Two neighbouring arginines, side by side on a helix, give this target site its character: each pairs a long, greasy stem with a positive charge, so a binder can pack against them or answer them with acid. They belong to an acyl carrier protein from Actinomycetes, one of the small proteins that carry growing acyl chains during biosynthesis. The binder is an antibody Fv, with a heavy chain (HC) and a light chain (LC), each numbered sequentially. All the structures and binding outcomes described here were computed by a prediction model, not measured in a laboratory.

Target sequence: MNVHQATALFRRVLENPEVTAESDFFDAGGDSLLATRVLSAVARDHGVELTFEDFLLAPTPATLAGAVSAGAVSGGAVSGGAVPTGAVSGGAVSAGAVSDGAVSGGPR

Starting binder, the first parent sequence: VH: QVQLQESGPGLVKPSETLSLTCSISGVSIRLYVWSWIRQSPGKGLEWIGYIDVEGSADYNPSLKSRLTISVDTSKNQFSLKITSVTAADTAVYYCASDTSITEDDPGYWGQGTPVTVSS VL: EIVLTQSPATLSVSPGGRASLSCRASQSIQNSLSWYQQKPGQAPRLVIYGASNRATDISPRFSGSRSGTDFNLTISRMQSGDFAVYFCQQTNDDPYTFGQGTKLEIK

Predicted complex (target, then binder):
């Protein structure tokens, strides 16, 4: 997933064509239900399972794109996400992690 | 109802420029990343490149030096130019939406437009 | 660039039979693999996305699966409308690439 694909996904889910790569999902009209739709789409298309907490920390198209790309490269190993919690259910290791906010969204 | 329609000359002379336009109706061009794909008997299906509405394009490296993809949001259209064409550029050209991220979209493809490169 | 190798090039199946088409990626692409059906004179139509999810309005006779870098499309109870060319496509890395196709024809 690249940043352009993530931006387009936000635009469709939020029905807001003015979303940019740096738009905060919740500032642009998102809520927890719509965020679940974003995360479900990523899981189904890329096999990367991001937690809702991972998304909340930096919920922009750019950070989503980076998180999905990091999860896809690692083959589902958990990379250094924003919050590695001991309360995470045992299923979180199969796919996806979110790196802290420094995600580049290049087309790759 | 969403529709994509390719338009442009079906016959192009060698060394000239192939120029195509995809007209999009039923959905805002801003909601998708848009691609050009071509199909030929010799190479099958080949992804040419994509563009977003911010004008950021990415091209297949094998064609990159001859390609321009552009977008006109006011007309809800995007376009393809391939310079210095040869017989190897003879194909059916499709415009399409990028469906790689979302289950809710079946993806949209144009009908395809045949382009022949011949003297 | 990721190469997708489809096999066989041509598969002959009797109506009512079962088809199994293979696509192998030259490196890991996770689940970023789609299957397209193309009939003569038509654009490709999405059948499977994310390796195993059926696109909208696609019959449950179509099933996709993954084992590592090996992907399969299975079609059960073949009907006349299922005889077509099938392509796999990866969208994990730019440039996006397609397999060369498998022609599914009446035996």

The arginines are Arg11 and Arg12 of the target. In the starting model, HC Glu54 formed a salt bridge with Arg11 and HC Asp105 one with Arg12, while HC Leu31 and Tyr32 packed nearby. His4 and Gln5 of the target met HC Val33, Asp52 and Ser100, and target Arg44 met HC Glu103 and the light chain.

The variant HC V33R changed a CDR-H1 residue. It ranked far lower than the parent sequence, which was kept. Val33 had packed on His4 and Gln5 of the target; for Arg33 the model gave no reliable placement. A long, charged side chain probably suited this close contact poorly.

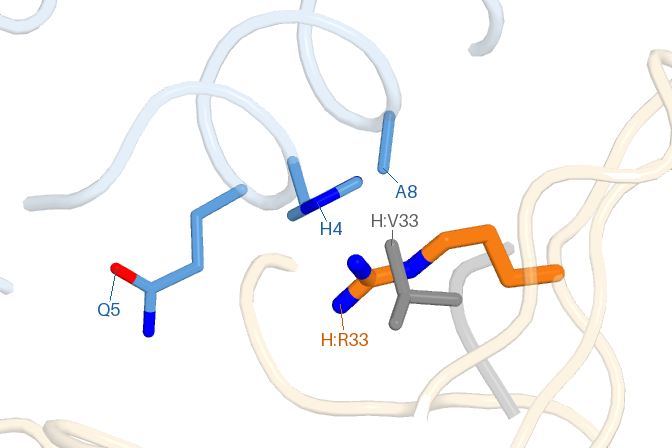
HC V33R near target residues His4, Gln5 and Ala8, with the old side chain in gray, the new one in orange and the target's residues in blue. Dashes in these pictures mark polar contacts in a single prediction; the text follows the consensus of the predictions, so the two can differ.

The next variant joined HC L31P + LC N31F, both in first CDR loops. It was predicted to impair binding severely, and the parent sequence stayed. HC Leu31 had packed on Arg11 and Pro17, with a backbone hydrogen bond to Arg12, whereas LC Asn31 had no steady contact. Neither new residue could be placed dependably. Proline's rigid backbone may have disturbed the loop, but the two effects cannot be separated.

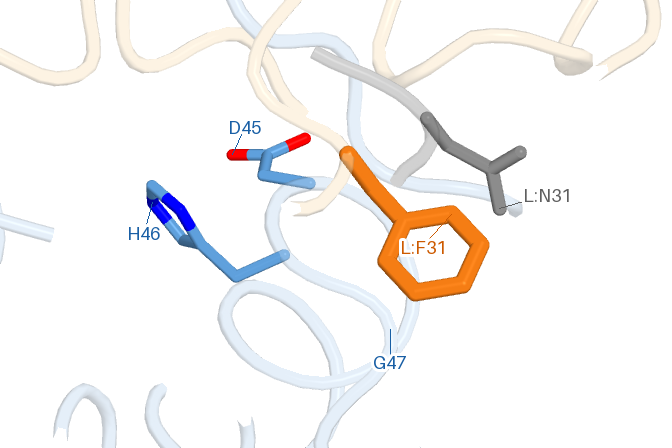
LC N31F near target residues Asp45, His46 and Gly47.

HC D52T altered CDR-H2. The modelled interaction became much weaker, so the replacement was not carried forward. Asp52 had hydrogen-bonded to target His4 and packed on it, but the position of Thr52 was uncertain. Threonine lacks the negative charge yet can still hydrogen-bond, so these contacts alone do not explain so large a drop.

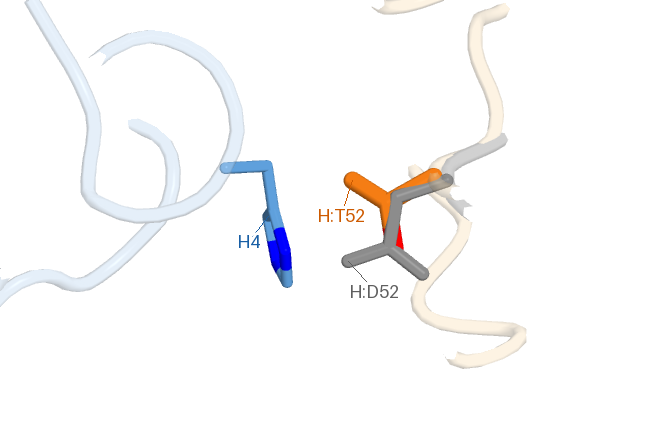
HC D52T beside target residue His4, with the variant laid onto the earlier design's pose.

In CDR-H3, the variant HC S100R ranked far below the parent sequence, which remained in place. Ser100 had made a hydrogen bond to target Gln5; no trustworthy pose showed what Arg100 did instead. Bulk and positive charge close to the target's own Arg12 were a likely handicap.

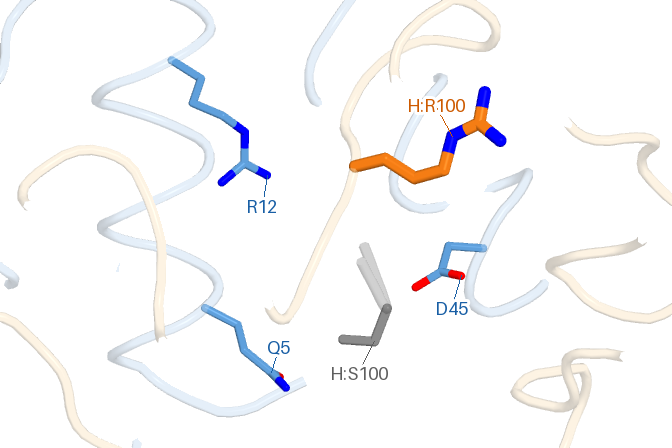
HC S100R near target residues Gln5, Arg12 and Asp45, with the variant laid onto the earlier design's pose.

LC N92D, in CDR-L3, left the predicted ranking essentially unchanged, and the parent sequence was retained. Neither Asn92 nor Asp92 held a steady contact with the target. The pose did shift, and HC Val33 lost its packing on Gln5, but the added charge itself had no evident partner.

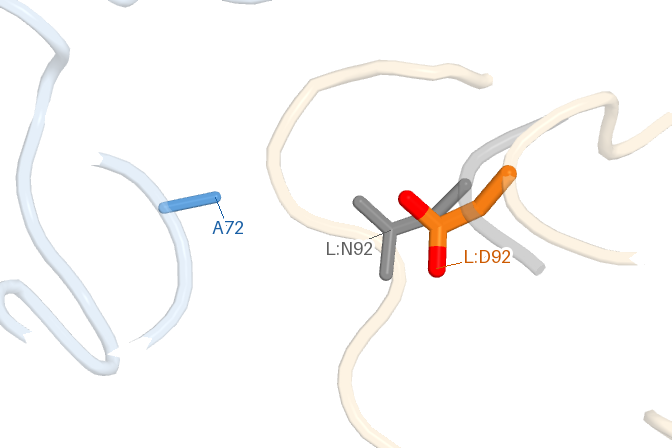
LC N92D near target residue Ala72.

HC E54Q replaced a CDR-H2 acid with its uncharged counterpart of similar size. The variant ranked lower, and Glu54 was kept. It had formed a salt bridge with target Arg11, while Gln54 had no well-defined position. The simplest inference is that the lost negative charge mattered in this parent sequence.

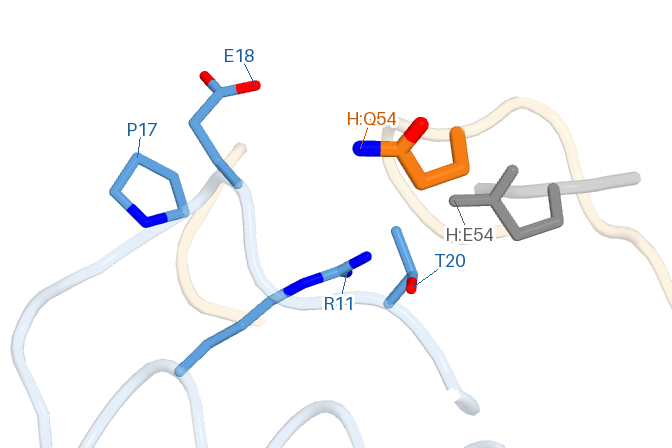
HC E54Q near target residues Arg11, Pro17, Glu18 and Thr20.

HC V33A + HC D98G + LC N31V trimmed two heavy-chain side chains and made one light-chain residue hydrophobic. Together they were predicted to impair binding, and none was adopted. Val33 had packed on His4 and Gln5, and Asp98 had hydrogen-bonded to Gln5; LC Asn31 had lacked a steady contact. The model was unsure of all three new residues. Lost packing and polar contact could both have contributed, in unknown shares.

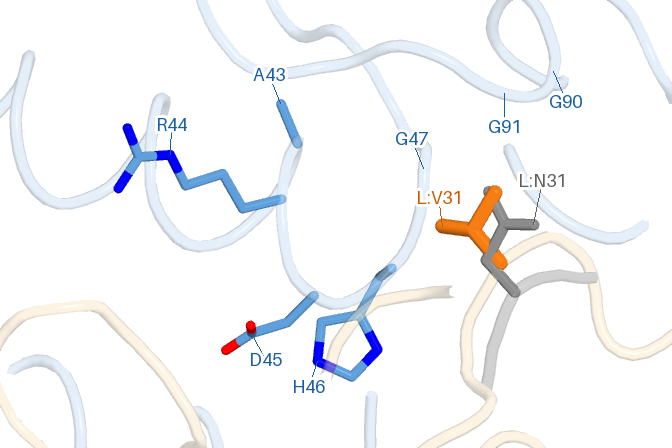
LC N31V near target residues Arg44, Asp45, His46 and Gly47.

HC L31F returned to CDR-H1. It ranked far higher, and Phe31 entered the parent sequence. Leu31 had packed on Arg11 and Pro17 of the target; Phe31 packed on both and also on Arg12 and Glu15, keeping the backbone hydrogen bond to Arg12 as the pose shifted. The larger aromatic ring probably covered more of the arginines' greasy stems.

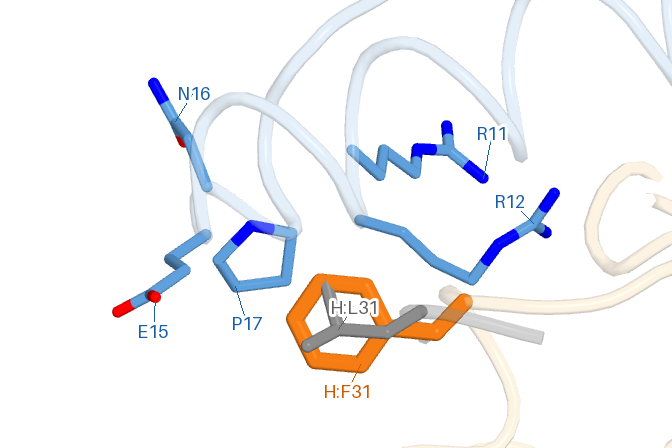
HC L31F near target residues Arg11, Arg12, Glu15 and Pro17.

HC S28A removed a single hydroxyl in CDR-H1. The variant was predicted to bind far less well, so Ser28 stayed. Ser28 had no steady contact with the target, and Ala28 could not be placed with confidence. The contacts offer no explanation.

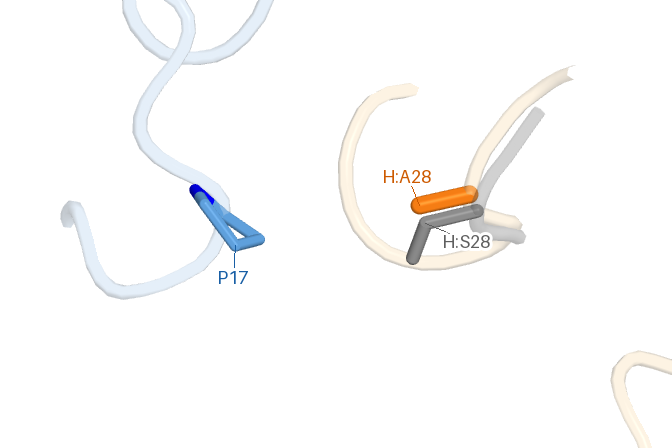
HC S28A near target residue Pro17, with the variant laid onto the earlier design's pose.

HC Y32Q exchanged an aromatic CDR-H1 residue for a polar one. The modelled interaction weakened greatly, and Tyr32 was kept. Tyr32 had packed on target Arg12; Gln32 hydrogen-bonded to it instead. The pose shifted, giving HC Arg30 a salt bridge with Glu18 but costing HC Asp105 its salt bridge with Arg12 and LC Tyr49 its hydrogen bond to Arg44. One new hydrogen bond apparently did not make up for the lost aromatic packing.

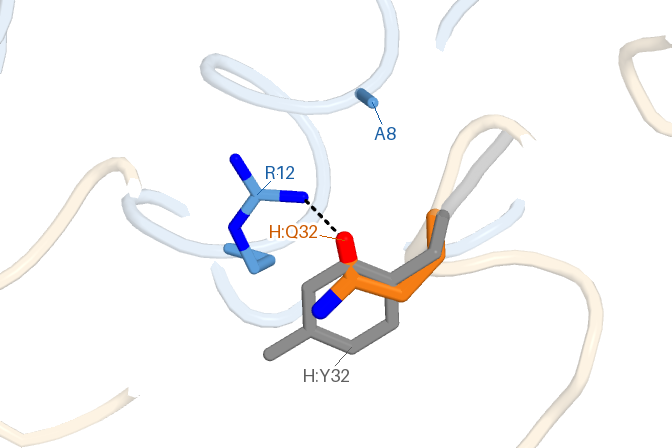
HC Y32Q near target residues Ala8 and Arg12.

HC F31R + HC I101L + LC D94L came next, spanning CDR-H1, CDR-H3 and CDR-L3. This variant ranked far lower, leaving the parent sequence as it was. Phe31 had packed on Arg11, Arg12, Glu15 and Pro17; HC Ile101 had only grazed Ala41 and Asp45, and LC Asp94 had no steady contact. None of the replacements had a dependable pose. Arg31 would have brought positive charge towards two arginines, a plausible but unisolated cause.

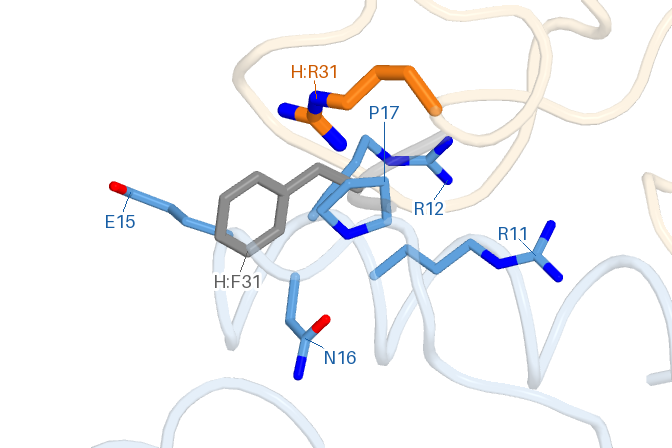
HC F31R near target residues Arg11, Arg12, Glu15 and Pro17.

HC Y50E + HC D52L + LC Q30N changed two CDR-H2 residues and one in CDR-L1. The variant was predicted to improve binding, and all three replacements were carried forward. Glu50 kept the hydrogen bond to target Asn2 that Tyr50 had made. Leu52 gave up Asp52's hydrogen bond to His4 but packed on His4, Thr7 and Arg11. LC Asn30 made only slight contact with His46 and Ala72. As the pose shifted, HC Val53 gained a backbone hydrogen bond to Arg11, while HC Glu54 and Asp105 lost their salt bridges. Leucine's wider hydrophobic packing may have helped, though no variant tested it alone.

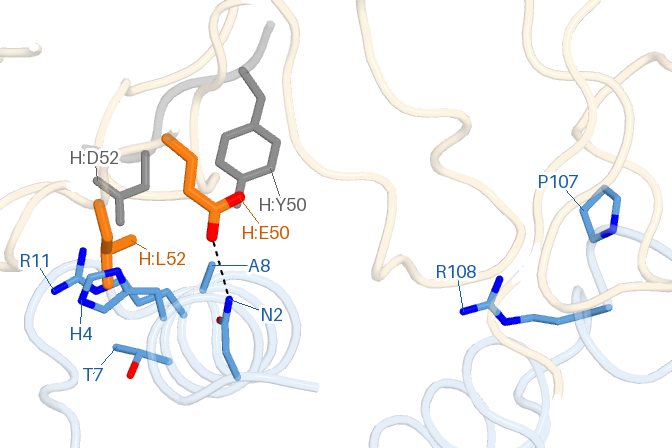
HC Y50E and HC D52L near target residues Asn2, His4, Thr7 and Arg11.

HC R30Y + HC S100I paired a CDR-H1 change with one in CDR-H3. It ranked higher, and both replacements joined the parent sequence. Tyr30 kept the backbone hydrogen bond to Arg11 and the packing on Pro17, but not Arg30's salt bridge with Glu18. Ser100 had barely met Arg12 and Asp45; Ile100 packed on Met1, Gln5, Leu9, Asp45 and His46, with a backbone hydrogen bond to Arg12. That hydrophobic coverage is a likely contributor, although the pair was not separated.

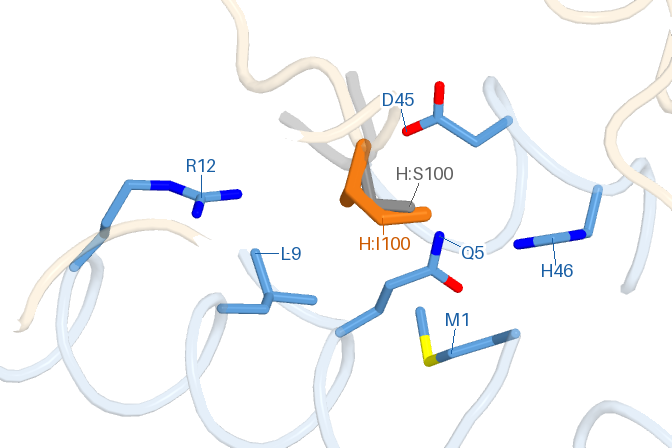
HC S100I near target residues Met1, Gln5, Leu9, Arg12, Asp45 and His46.

HC S56T + LC S32I added a methyl group in CDR-H2 and a hydrophobic side chain in CDR-L1. The predicted ranking was about level, and the parent sequence was not altered. Position 56 kept its backbone hydrogen bond to His4, and LC Ile32 packed on His46, which Ser32 had only touched. Meanwhile HC Glu50 lost its hydrogen bond to Asn2 and HC Ile100 its packing on His46, so gains and losses may have offset one another.

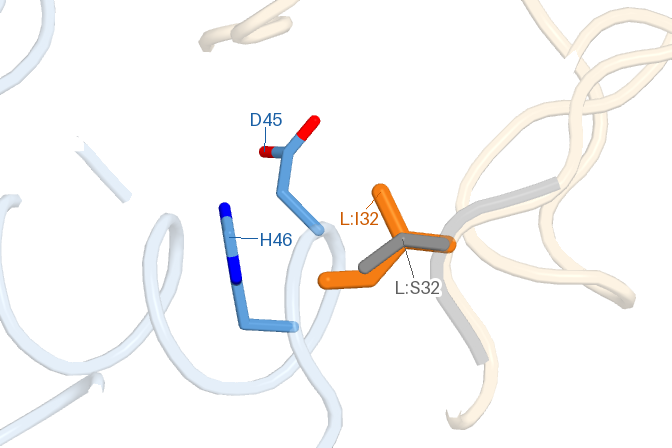
LC S32I near target residues Asp45 and His46.

HC E50R + HC D98G reversed one charge and removed another. The variant was predicted to impair binding severely, and both acids were retained. Glu50 had hydrogen-bonded to Asn2, but Arg50 only grazed Asn2 and His4. Asp98, by now in a salt bridge with Arg12, gave way to a glycine without steady contact. HC Ile100 also lost packing on Asp45 and His46. Losing the acid opposite Arg12 probably hurt, but the shares remain unknown.

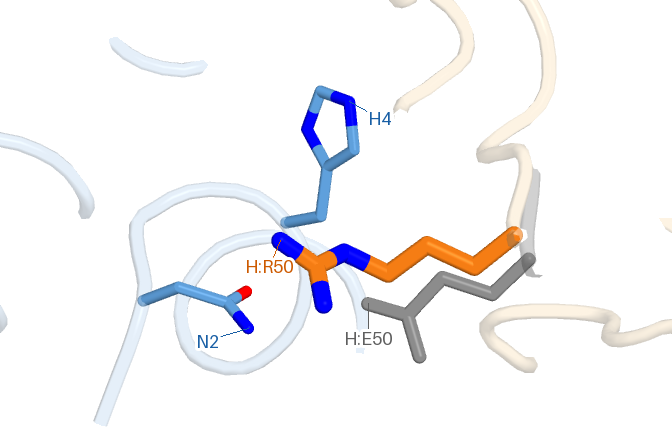
HC E50R near target residues Asn2 and His4.

HC Y32E + HC V33N + LC N30F altered two adjoining CDR-H1 residues and one in CDR-L1. The modelled interaction was far weaker, and the parent sequence stood. Glu32 exchanged Tyr32's packing on Arg12 for a salt bridge, and Asn33 barely met the target where Val33 had packed on His4 and Gln5. LC Phe30 moved from Asn30's contact with Ala72 to His46 and Gly47. The pose shifted, and HC Phe31 lost its packing on Arg11 and its backbone bond to Arg12. Reduced hydrophobic packing in CDR-H1 is a reasonable inference, not an isolated cause.

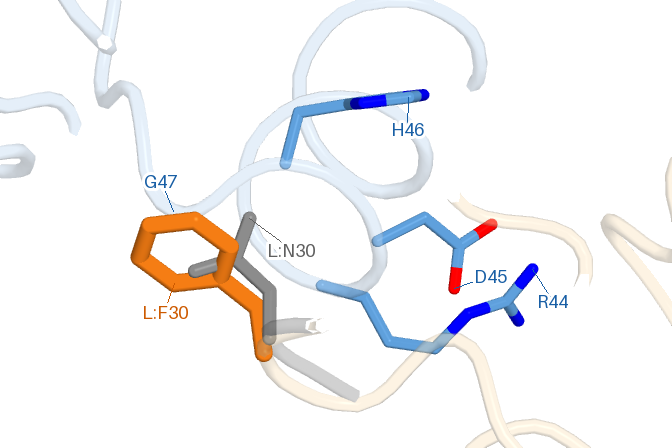
LC N30F near target residues Arg44, Asp45, His46 and Gly47, with the old binder laid onto the new pose.

HC G55Y + HC S56R + HC E103G enlarged two CDR-H2 residues and stripped one CDR-H3 side chain. The ranking hardly moved, and the parent sequence was left alone. Tyr55 packed on Val3 and His4, and Arg56 packed on His4 while keeping the backbone hydrogen bond. Glu103's faint contact with Arg44 vanished, as did the HC Thr99 hydrogen bond to Gln5 and the HC Ile101 backbone bond to Asp45. New packing may simply have balanced those losses.

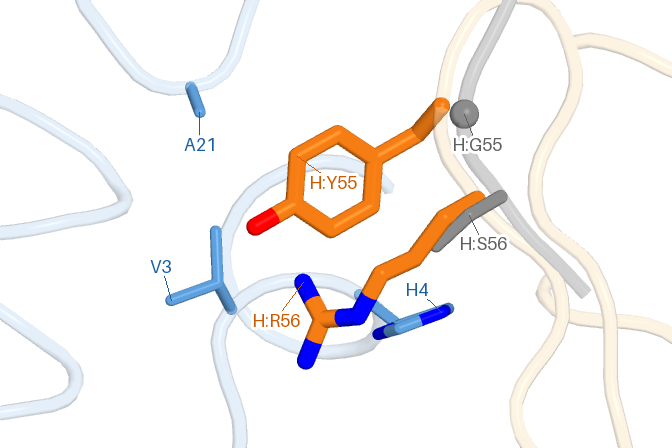
HC G55Y and HC S56R near target residues Val3, His4 and Ala21.

The best design overall was therefore the parent sequence carrying HC R30Y, L31F, Y50E, D52L and S100I with LC Q30N, which ranked far above the starting binder.

Final sequence: VH: QVQLQESGPGLVKPSETLSLTCSISGVSIYFYVWSWIRQSPGKGLEWIGEILVEGSADYNPSLKSRLTISVDTSKNQFSLKITSVTAADTAVYYCASDTIITEDDPGYWGQGTPVTVSS VL: EIVLTQSPATLSVSPGGRASLSCRASQSINNSLSWYQQKPGQAPRLVIYGASNRATDISPRFSGSRSGTDFNLTISRMQSGDFAVYFCQQTNDDPYTFGQGTKLEIK

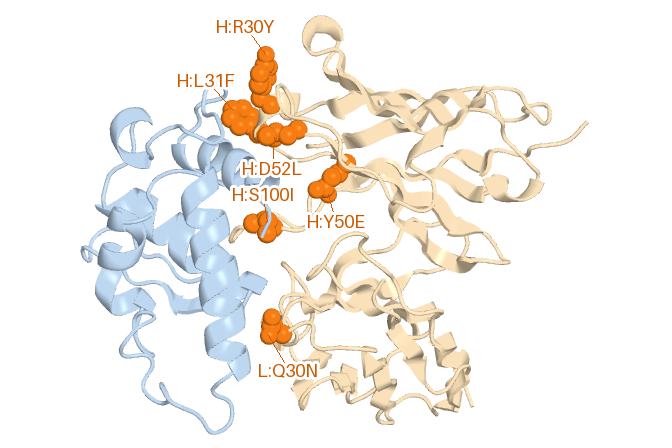
The whole final complex, with the target in pale blue, the binder in pale orange and the side chains that differ from the start as orange spheres.

Taken together, the predictions favored a binder that covered the stems of Arg11 and Arg12 with aromatic side chains and kept an acid within reach of Arg12. Phenylalanine at HC 31 had the clearest support, since it was tested alone; tyrosine at HC 32 was also favored, because neither a hydrogen bond nor, in a combination, a salt bridge replaced its packing well. HC 33 called for a compact hydrophobic residue such as valine against His4 and Gln5. Leucine at HC 52 and isoleucine at HC 100 extended the greasy contact, though each arrived with other replacements.

Among polar positions, Asp98 was worth keeping for Arg12, and Glu50 for Asn2, with the caution that their losses were tested together or in other combinations. Glu54 mattered in the starting design, but its salt bridge was absent from the final model, so its later value is unclear. On the light chain, Tyr49 and Asn53 held Arg44, and Tyr96 held Gln5; none of them was varied. HC 56 tolerated change, consistent with its contact running through the backbone. The predictions advised against arginine at HC 33 and HC 100, and gave weaker, combined evidence against it at HC 31 and HC 50. They also favored leaving HC Ser28 alone, for reasons the contacts did not reveal.